Fitting a minibinder to the strands of a DUF493 protein

A patch of beta strands that mixes oily and polar side chains asks two things of a binder. It must cover the nonpolar groups closely enough to displace water, and it must leave the nearby charges and hydroxyls either solvated or suitably paired. The target here, a DUF493 domain-containing protein from the PVC group, posed this problem to a helical minibinder of 84 residues. All the structures and binding effects described here came from computation, not from measurement.

Target sequence: MSIRVNHSENGHPDGAPQQVEYPAIFHFRVITEASSAAEPELTVVLAAYRVIEPLAASRASSSGRYCAYSVSIELQTPDELRTLDAALKRVPGVRMVL

Starting binder: HLKLKNWEELRELAREIVAKKGKTNKKLKDAAEFFIELAELFEEDEEEYELSDEILDEISEKLIKEDPEYKEFIKKVLEELKNQ

This is the structural model for those sequences.
Amino acid sequence: MSIRVNHSENGHPDGAPQQVEYPAIFHFRVITEASSAAEPELTVVLAAYRVIEPLAASRASSSGRYCAYSVSIELQTPDELRTLDAALKRVPGVRMVL
Amino acid sequence: HLKLKNWEELRELAREIVAKKGKTNKKLKDAAEFFIELAELFEEDEEEYELSDEILDEISEKLIKEDPEYKEFIKKVLEELKNQ
């Protein structure tokens, strides 16, 4: 799973480990096939979580094949993050979670 | 510490993968075209969404799944982008 965390690229010599203190708000992008019925199923998955910014379609690709959705969620633990990532990826029509 | 900071570099990488196969492996070509369109989706959202090592790992896994014959090539190219 790819996680978008707002962090500075401060030039650490060895890429020091990134630490996120929980609870934390994560901003996700979910890329789906445009013809899929993924949005209702994504909504069902997200119902178990503390949604900060609701699921919203942001763009379709210029070919019209893919849609991007955004959502922001407060997560309590790294295990909860892994569980959410896996659940989103299982939704039919989801191509990538970022 | 080389990081892929914008989605244009992902698009160029995907085009190189397609050009290397160039003609016959439809699944690899289709996967690379998905990443070209993915880069397009993020071009206008630009700097909020940097390509991280985790994203590059996921891209690598998806491309390898579509064509295991090119596993070592895909891993080498993406590893170079991931590392310094």

The target offered a hydrophobic patch at I31, M96 and L98, flanked by the arginines R29 and R59 and by a loop carrying S61, S62, S63 and R65. In the starting model, the binder's second helix laid F34, F35, L38, L41 and F42 on this surface, while its E37 and E40 reached the loop. The third helix added I55, E58 and K62. Each trial applied one or more mutations to the best design so far and was judged against it.

With F42M and S52T introduced in the first trial, the binder's predicted affinity rose, and both were kept. In the second helix, F42 had rested against the target's R29, I31 and L98, whereas methionine touched only L98. Binder loop position 52 made no lasting contact as either serine or threonine. Elsewhere, the binder's E44 settled against target R59, and its E58 lost a hydrogen bond to target S2. A flexible chain may have seated more easily than a rigid ring, but neither mutation could be credited alone.

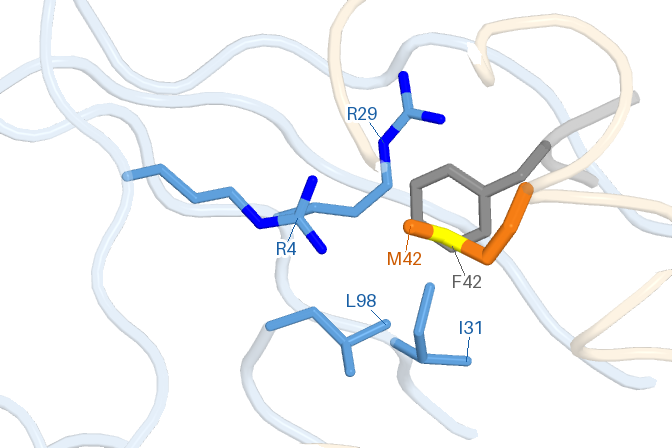
F42M beside target R29, I31 and L98, with the old side chain in gray, the new one in orange and target residues in blue. Throughout, dashed lines are the polar contacts of just the one model drawn; only those that persist from model to model count as bonds in the text.

The second trial paired F34L with E54R, a combination that appeared strongly unfavorable to modelled binding and was dropped. The binder's F34 had nestled among target I31, Y66, R95 and M96, while its E54, in the third helix, only grazed target M1. The variant could not be placed reliably on the target. Losing the broad aromatic face was a plausible cause, although the charge reversal may also have mattered.

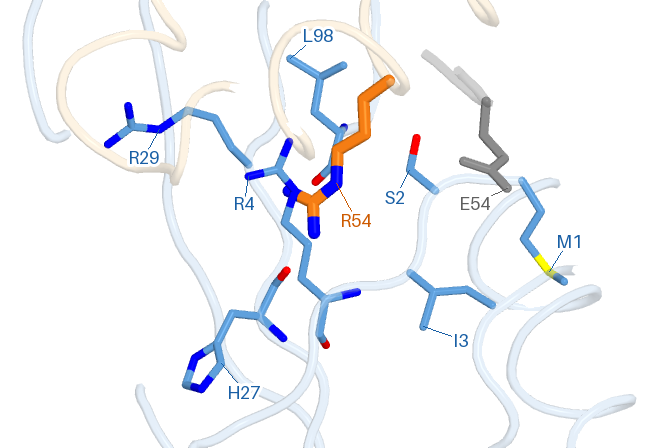
E54R, with the variant laid onto the earlier design's pose near target M1, S2, R4 and R29.

Provided Y49H was present, the binder's hold was predicted to tighten, so the third trial's mutation was carried forward. The tyrosine, in a binder loop, had leaned on target R4 and R29. Histidine gave up R4 but stayed against R29 and formed a hydrogen bond with it. An unprotonated ring nitrogen can accept a hydrogen bond from arginine, which may explain the gain.

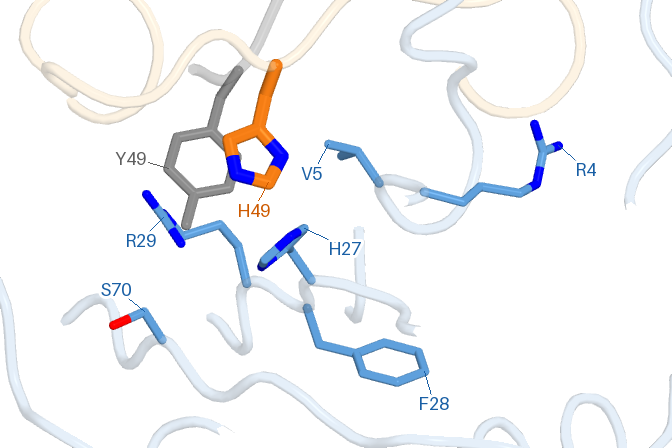
Y49H among target R4, H27, F28 and R29.

When the fourth trial introduced E47D, computed affinity fell, and the glutamate stayed. Either acid at this binder loop position formed a salt bridge with target R29. With aspartate, however, the binder's H49 lost its hydrogen bond to R29, and its E48 and H49 picked up contacts with target R4. The shorter side chain perhaps kept its bridge at the cost of rearranging the loop.

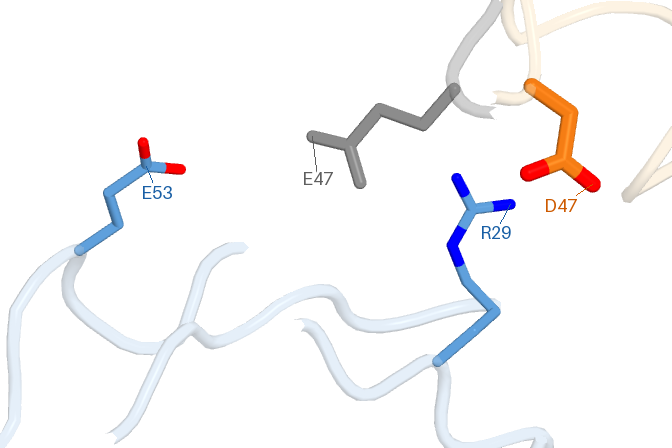
E47D with target R29 and E53.

In the fifth trial, K3Y and L38M together seemed unfavorable to predicted binding and were set aside. Position 3, in the binder's first helix, had no stable target contact before or after. In the second helix, L38 had touched target I31, and methionine extended that reach to M96 and L98. The binder shifted, bringing its W7 onto target L98 and taking its F34 off target M96. This trial alone could not assign the loss to either mutation.

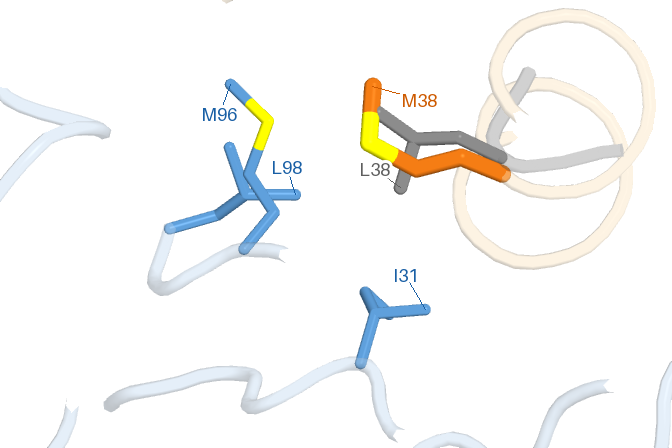
L38M with target I31, M96 and L98.

With E37D in place for the sixth trial, the modelled grip loosened, and the mutation was discarded. The binder's E37 had hydrogen bonded to target S61 and S63, lain against Y66 and formed a salt bridge with R65. Aspartate, shorter by a methylene group, lost the S61 hydrogen bond and the bridge. The binder moved and gained contacts through its E40 and L41, but its E47 and H49 lost their bonds to target R29. The target loop apparently called for glutamate's reach as well as its charge.

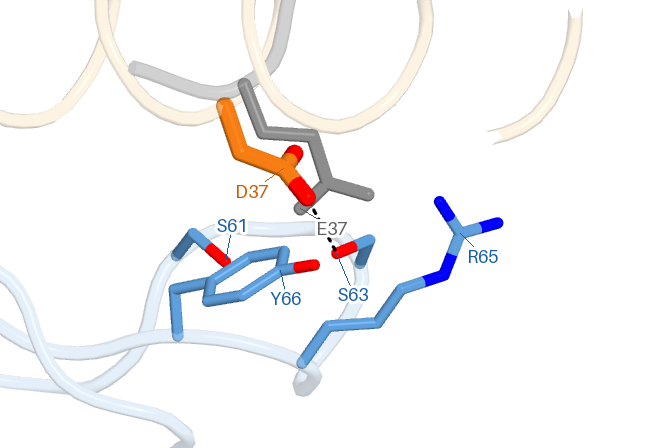
E37D beside target S61, S63, R65 and Y66.

The seventh trial introduced K3Y alone, and predicted affinity declined, so the lysine remained. Neither side chain made a lasting contact with the target. The hydrogen bond from binder H49 to target R29 disappeared, but the contacts did not explain how this mutation would cause that. The result did suggest that K3Y could have contributed to the loss in the fifth trial.

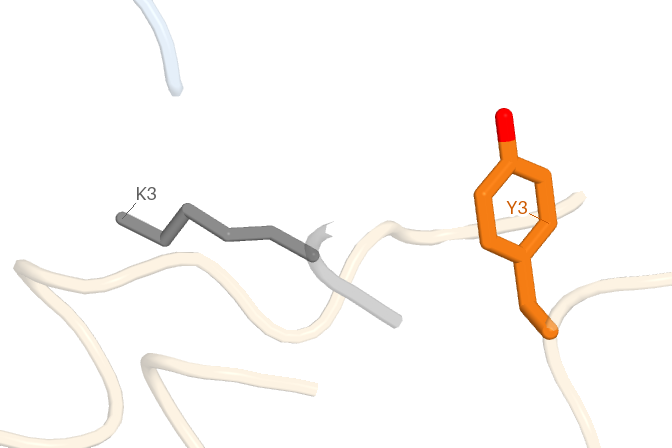
K3Y, with the old binder laid onto the new pose and no target residue near enough to draw.

The eighth trial combined E12N, D30E and L38M, which appeared to work against computed binding and were not kept. Binder positions 12 and 30, in the first and second helices, had no steady partners on the target, and this time M38 touched only target I31, as leucine had. The binder shifted, making new contacts through its E40 and L41, while its F34 left target I31 and its D45 and E47 lost their salt bridges to target R29. Those losses may have outweighed the gains, though no single mutation could be blamed.

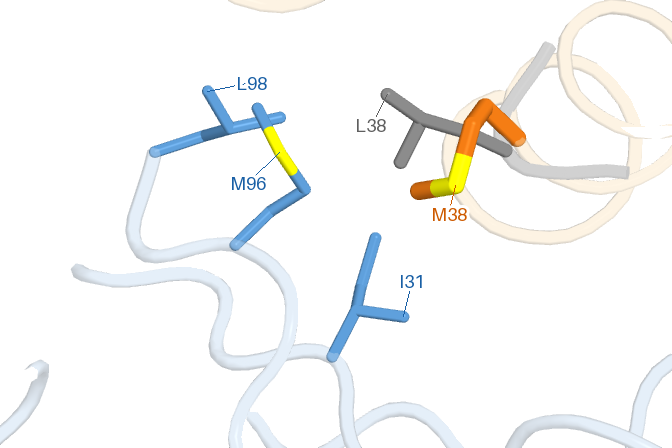
L38M in the triple mutant, near target I31, M96 and L98.

Given E47N in the ninth trial, the binder's hold was expected to slacken, and glutamate was again retained. The neutral asparagine traded the salt bridge with target R29 for a hydrogen bond to target R4 and a contact with H27. The binder's H49 also lost its hydrogen bond to R29, although its L41 gained contacts. Together with E47D, this suggested that position 47 benefited from both negative charge and length.

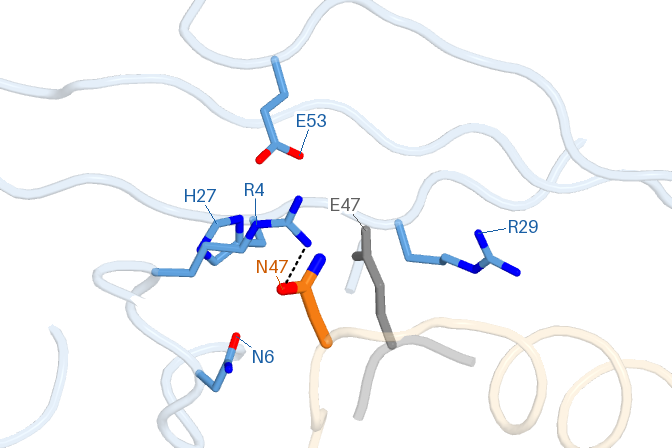
E47N among target R4, H27 and R29.

With D30E introduced by itself in the tenth trial, modelled affinity dropped, and the mutation was left behind. Neither acid engaged the target steadily, and no contacts changed elsewhere, so the interface offered no explanation. D30E thus became a possible contributor to the eighth trial's result.

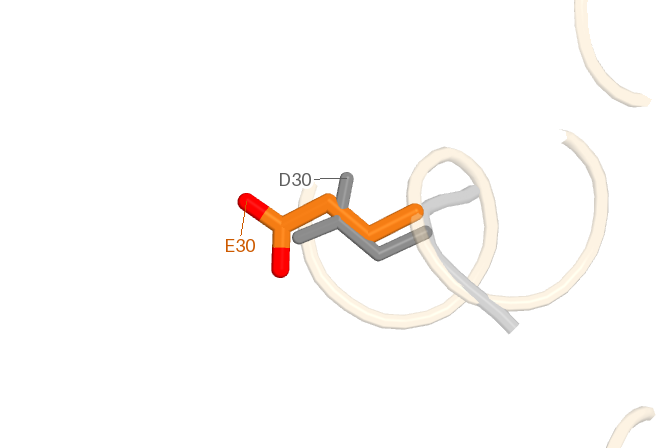
D30E, with no target residue close enough to be shown.

The eleventh trial joined D30E to E37D, and the pair seemed detrimental to predicted binding, as each had been alone. Neither was adopted. Binder position 30 still had no steady contact. D37 kept the salt bridge to target R65 this time, but again lacked the hydrogen bond to S61. The binder shifted, its E47 and H49 lost their bonds to target R29, and its F34 left target I31. Preserving the R65 bridge was evidently not enough in this combination.

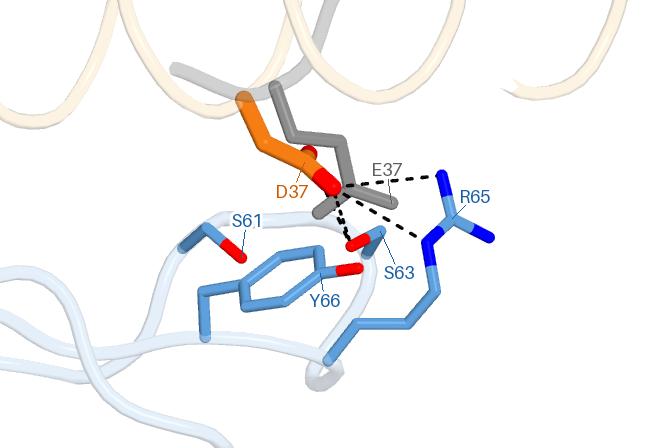
E37D in the double mutant, with target S61, S63, R65 and Y66.

Once T52Y was present in the twelfth trial, the computed hold loosened sharply, so threonine stayed. T52 had made no persistent target contact, and the variant had no dependable bound arrangement to inspect. A large ring may have crowded the target or distorted a binder loop that had accommodated serine and threonine, but the contacts could not confirm this.

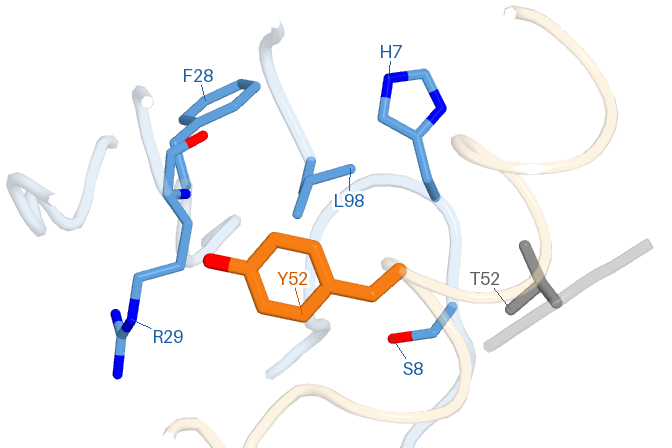
T52Y, with the variant superimposed on the earlier design's pose near target H7, F28, R29 and L98.

With L41M introduced in the thirteenth trial, predicted affinity held about steady, and the best design so far was unchanged. Leucine at this second-helix position had touched target R59 and S61, and methionine added I31 and A60. Meanwhile, the binder's H49 gained contact with target L98 and lost its hydrogen bond to R29. The gains and the loss may simply have cancelled.

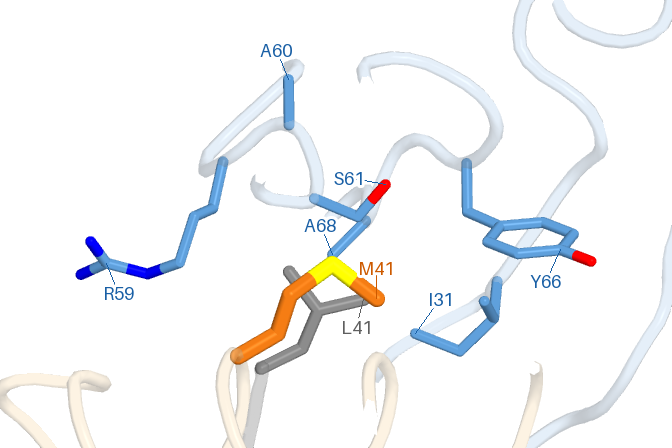
L41M beside target I31, R59, A60 and S61.

In the fourteenth trial, F34Y appeared highly unfavorable to modelled binding and was rejected. It added only a hydroxyl to the ring that had sat among target I31, Y66, R95 and M96, yet no trustworthy placement emerged. That niche may have lacked room for the extra group, or a partner to compensate it for leaving water.

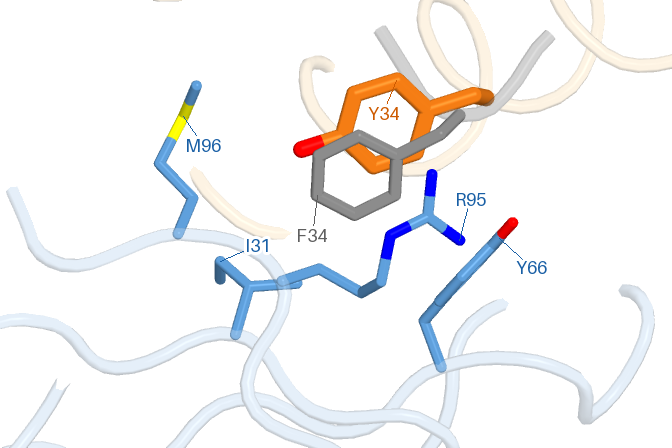
F34Y with target I31, Y66, R95 and M96.

When the fifteenth trial supplied E37D, E40L and I55S, the binder's grip was predicted to weaken greatly, and none was kept. The binder's E37 had bonded to the serine-rich target loop, its E40 to both the side chain and backbone of target S62, and its I55 had covered target L98. The variant could not be positioned with confidence. A leucine side chain cannot form hydrogen bonds and serine offers little nonpolar surface, so several anchors probably suffered together, in unknown shares.

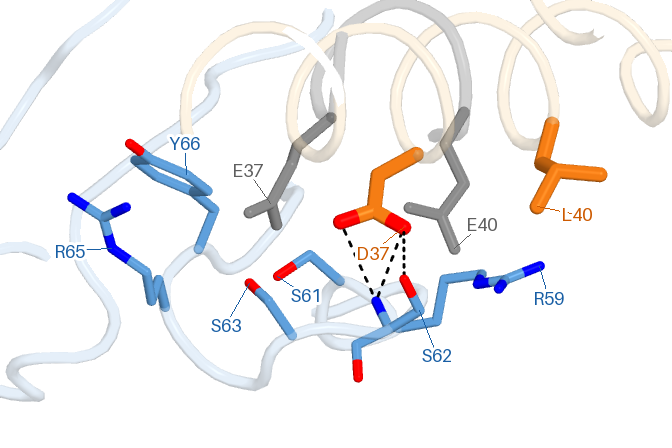
E37D and E40L beside target S61, S62, S63 and R65.

With L41M, E66A and L78F introduced in the sixteenth trial, computed affinity increased, and all three were carried forward. M41 again spanned target I31, R59, A60 and S61. Binder positions 66 and 78, in the third and fourth helices, made no lasting target contact in either form. Since L41M alone had made little difference, one or both of its companions probably helped, perhaps through the binder's own fold, although the interface contacts did not show how.

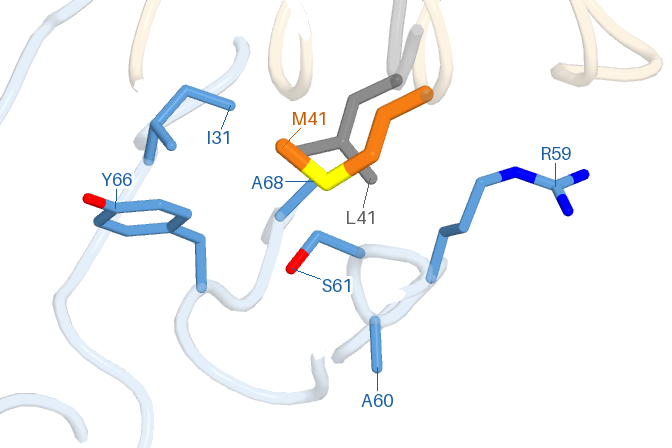
L41M in the triple mutant, with target I31, R59, A60 and S61.

The seventeenth trial placed L38M alone in the best design so far, where it seemed favorable to predicted binding and was kept. Leucine had reached only target I31, while methionine lay across I31, M96 and L98. The pose shifted, bringing binder H49 against target F28 and binder K62 against target M96. The longer chain plausibly covered the hydrophobic patch better. Its earlier appearances had included K3Y or D30E, each unfavorable alone, but the binder had also changed since, so the benefit may have depended on that new setting.

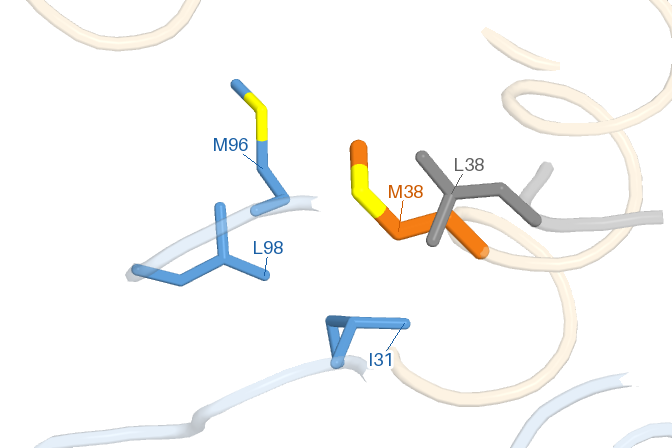
L38M as a single mutation, beside target I31, M96 and L98.

With F35K present in the eighteenth trial, the modelled hold loosened drastically, and phenylalanine was retained. The binder's F35 had only brushed target M96, yet the lysine variant had no reliable bound position. So light a contact hardly explained the loss. The ring may have supported the binder's core, or a charge may have been costly beside the hydrophobic patch.

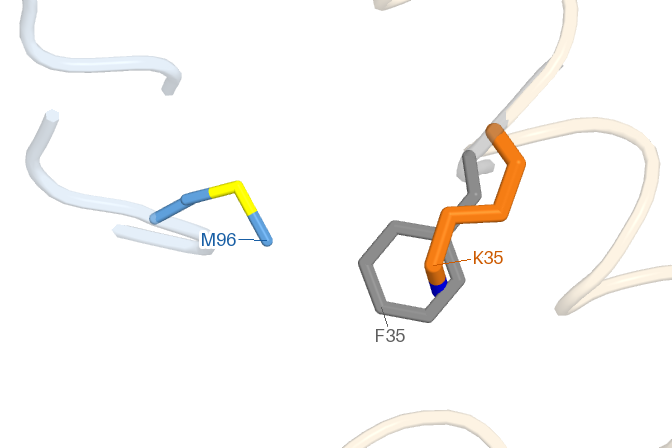
F35K near target M96.

The best design overall came from the seventeenth trial and carried L38M, L41M, F42M, Y49H, S52T, E66A and L78F. It was predicted to bind far better than the starting design, and its interface was modelled with confidence.

Final binder: HLKLKNWEELRELAREIVAKKGKTNKKLKDAAEFFIEMAEMMEEDEEEHELTDEILDEISEKLIKADPEYKEFIKKVFEELKNQ

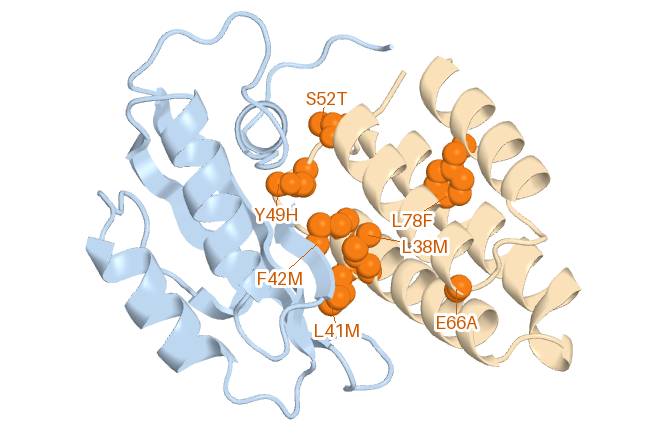
The whole final complex, with the target in pale blue, the binder in pale orange and side chains that differ from the start as orange spheres.

For this target, the predictions favored a nonpolar center on the binder's second helix. That meant phenylalanine at position 34, against target I31, Y66, R95 and M96, and flexible hydrophobic chains at binder positions 38, 41 and 42. Of those methionines, only M38 showed a benefit as a single mutation. The binder's W7, I55, I59 and K62 completed the cover over target M96 and L98.

Around that center, the predictions favored acids with enough reach: binder E37 for target S61, S63 and R65, binder E40 for target S62, binder E44 for target R59, binder D45 and E47 for target R29, and binder E58 for target K89, although E58 also lay near the like charges of target D14 and D85. Histidine was preferred to tyrosine at binder position 49, where it ended up against target F28, R29 and L98, hydrogen bonded to the L98 backbone instead of R29. The changes to avoid in the binder were shortening E37 or E47, neutralizing E47, adding a hydroxyl to F34, and putting lysine at position 35 or a bulky ring at 52. Even positions without steady target contacts deserved care, since K3Y and D30E each lowered predicted affinity.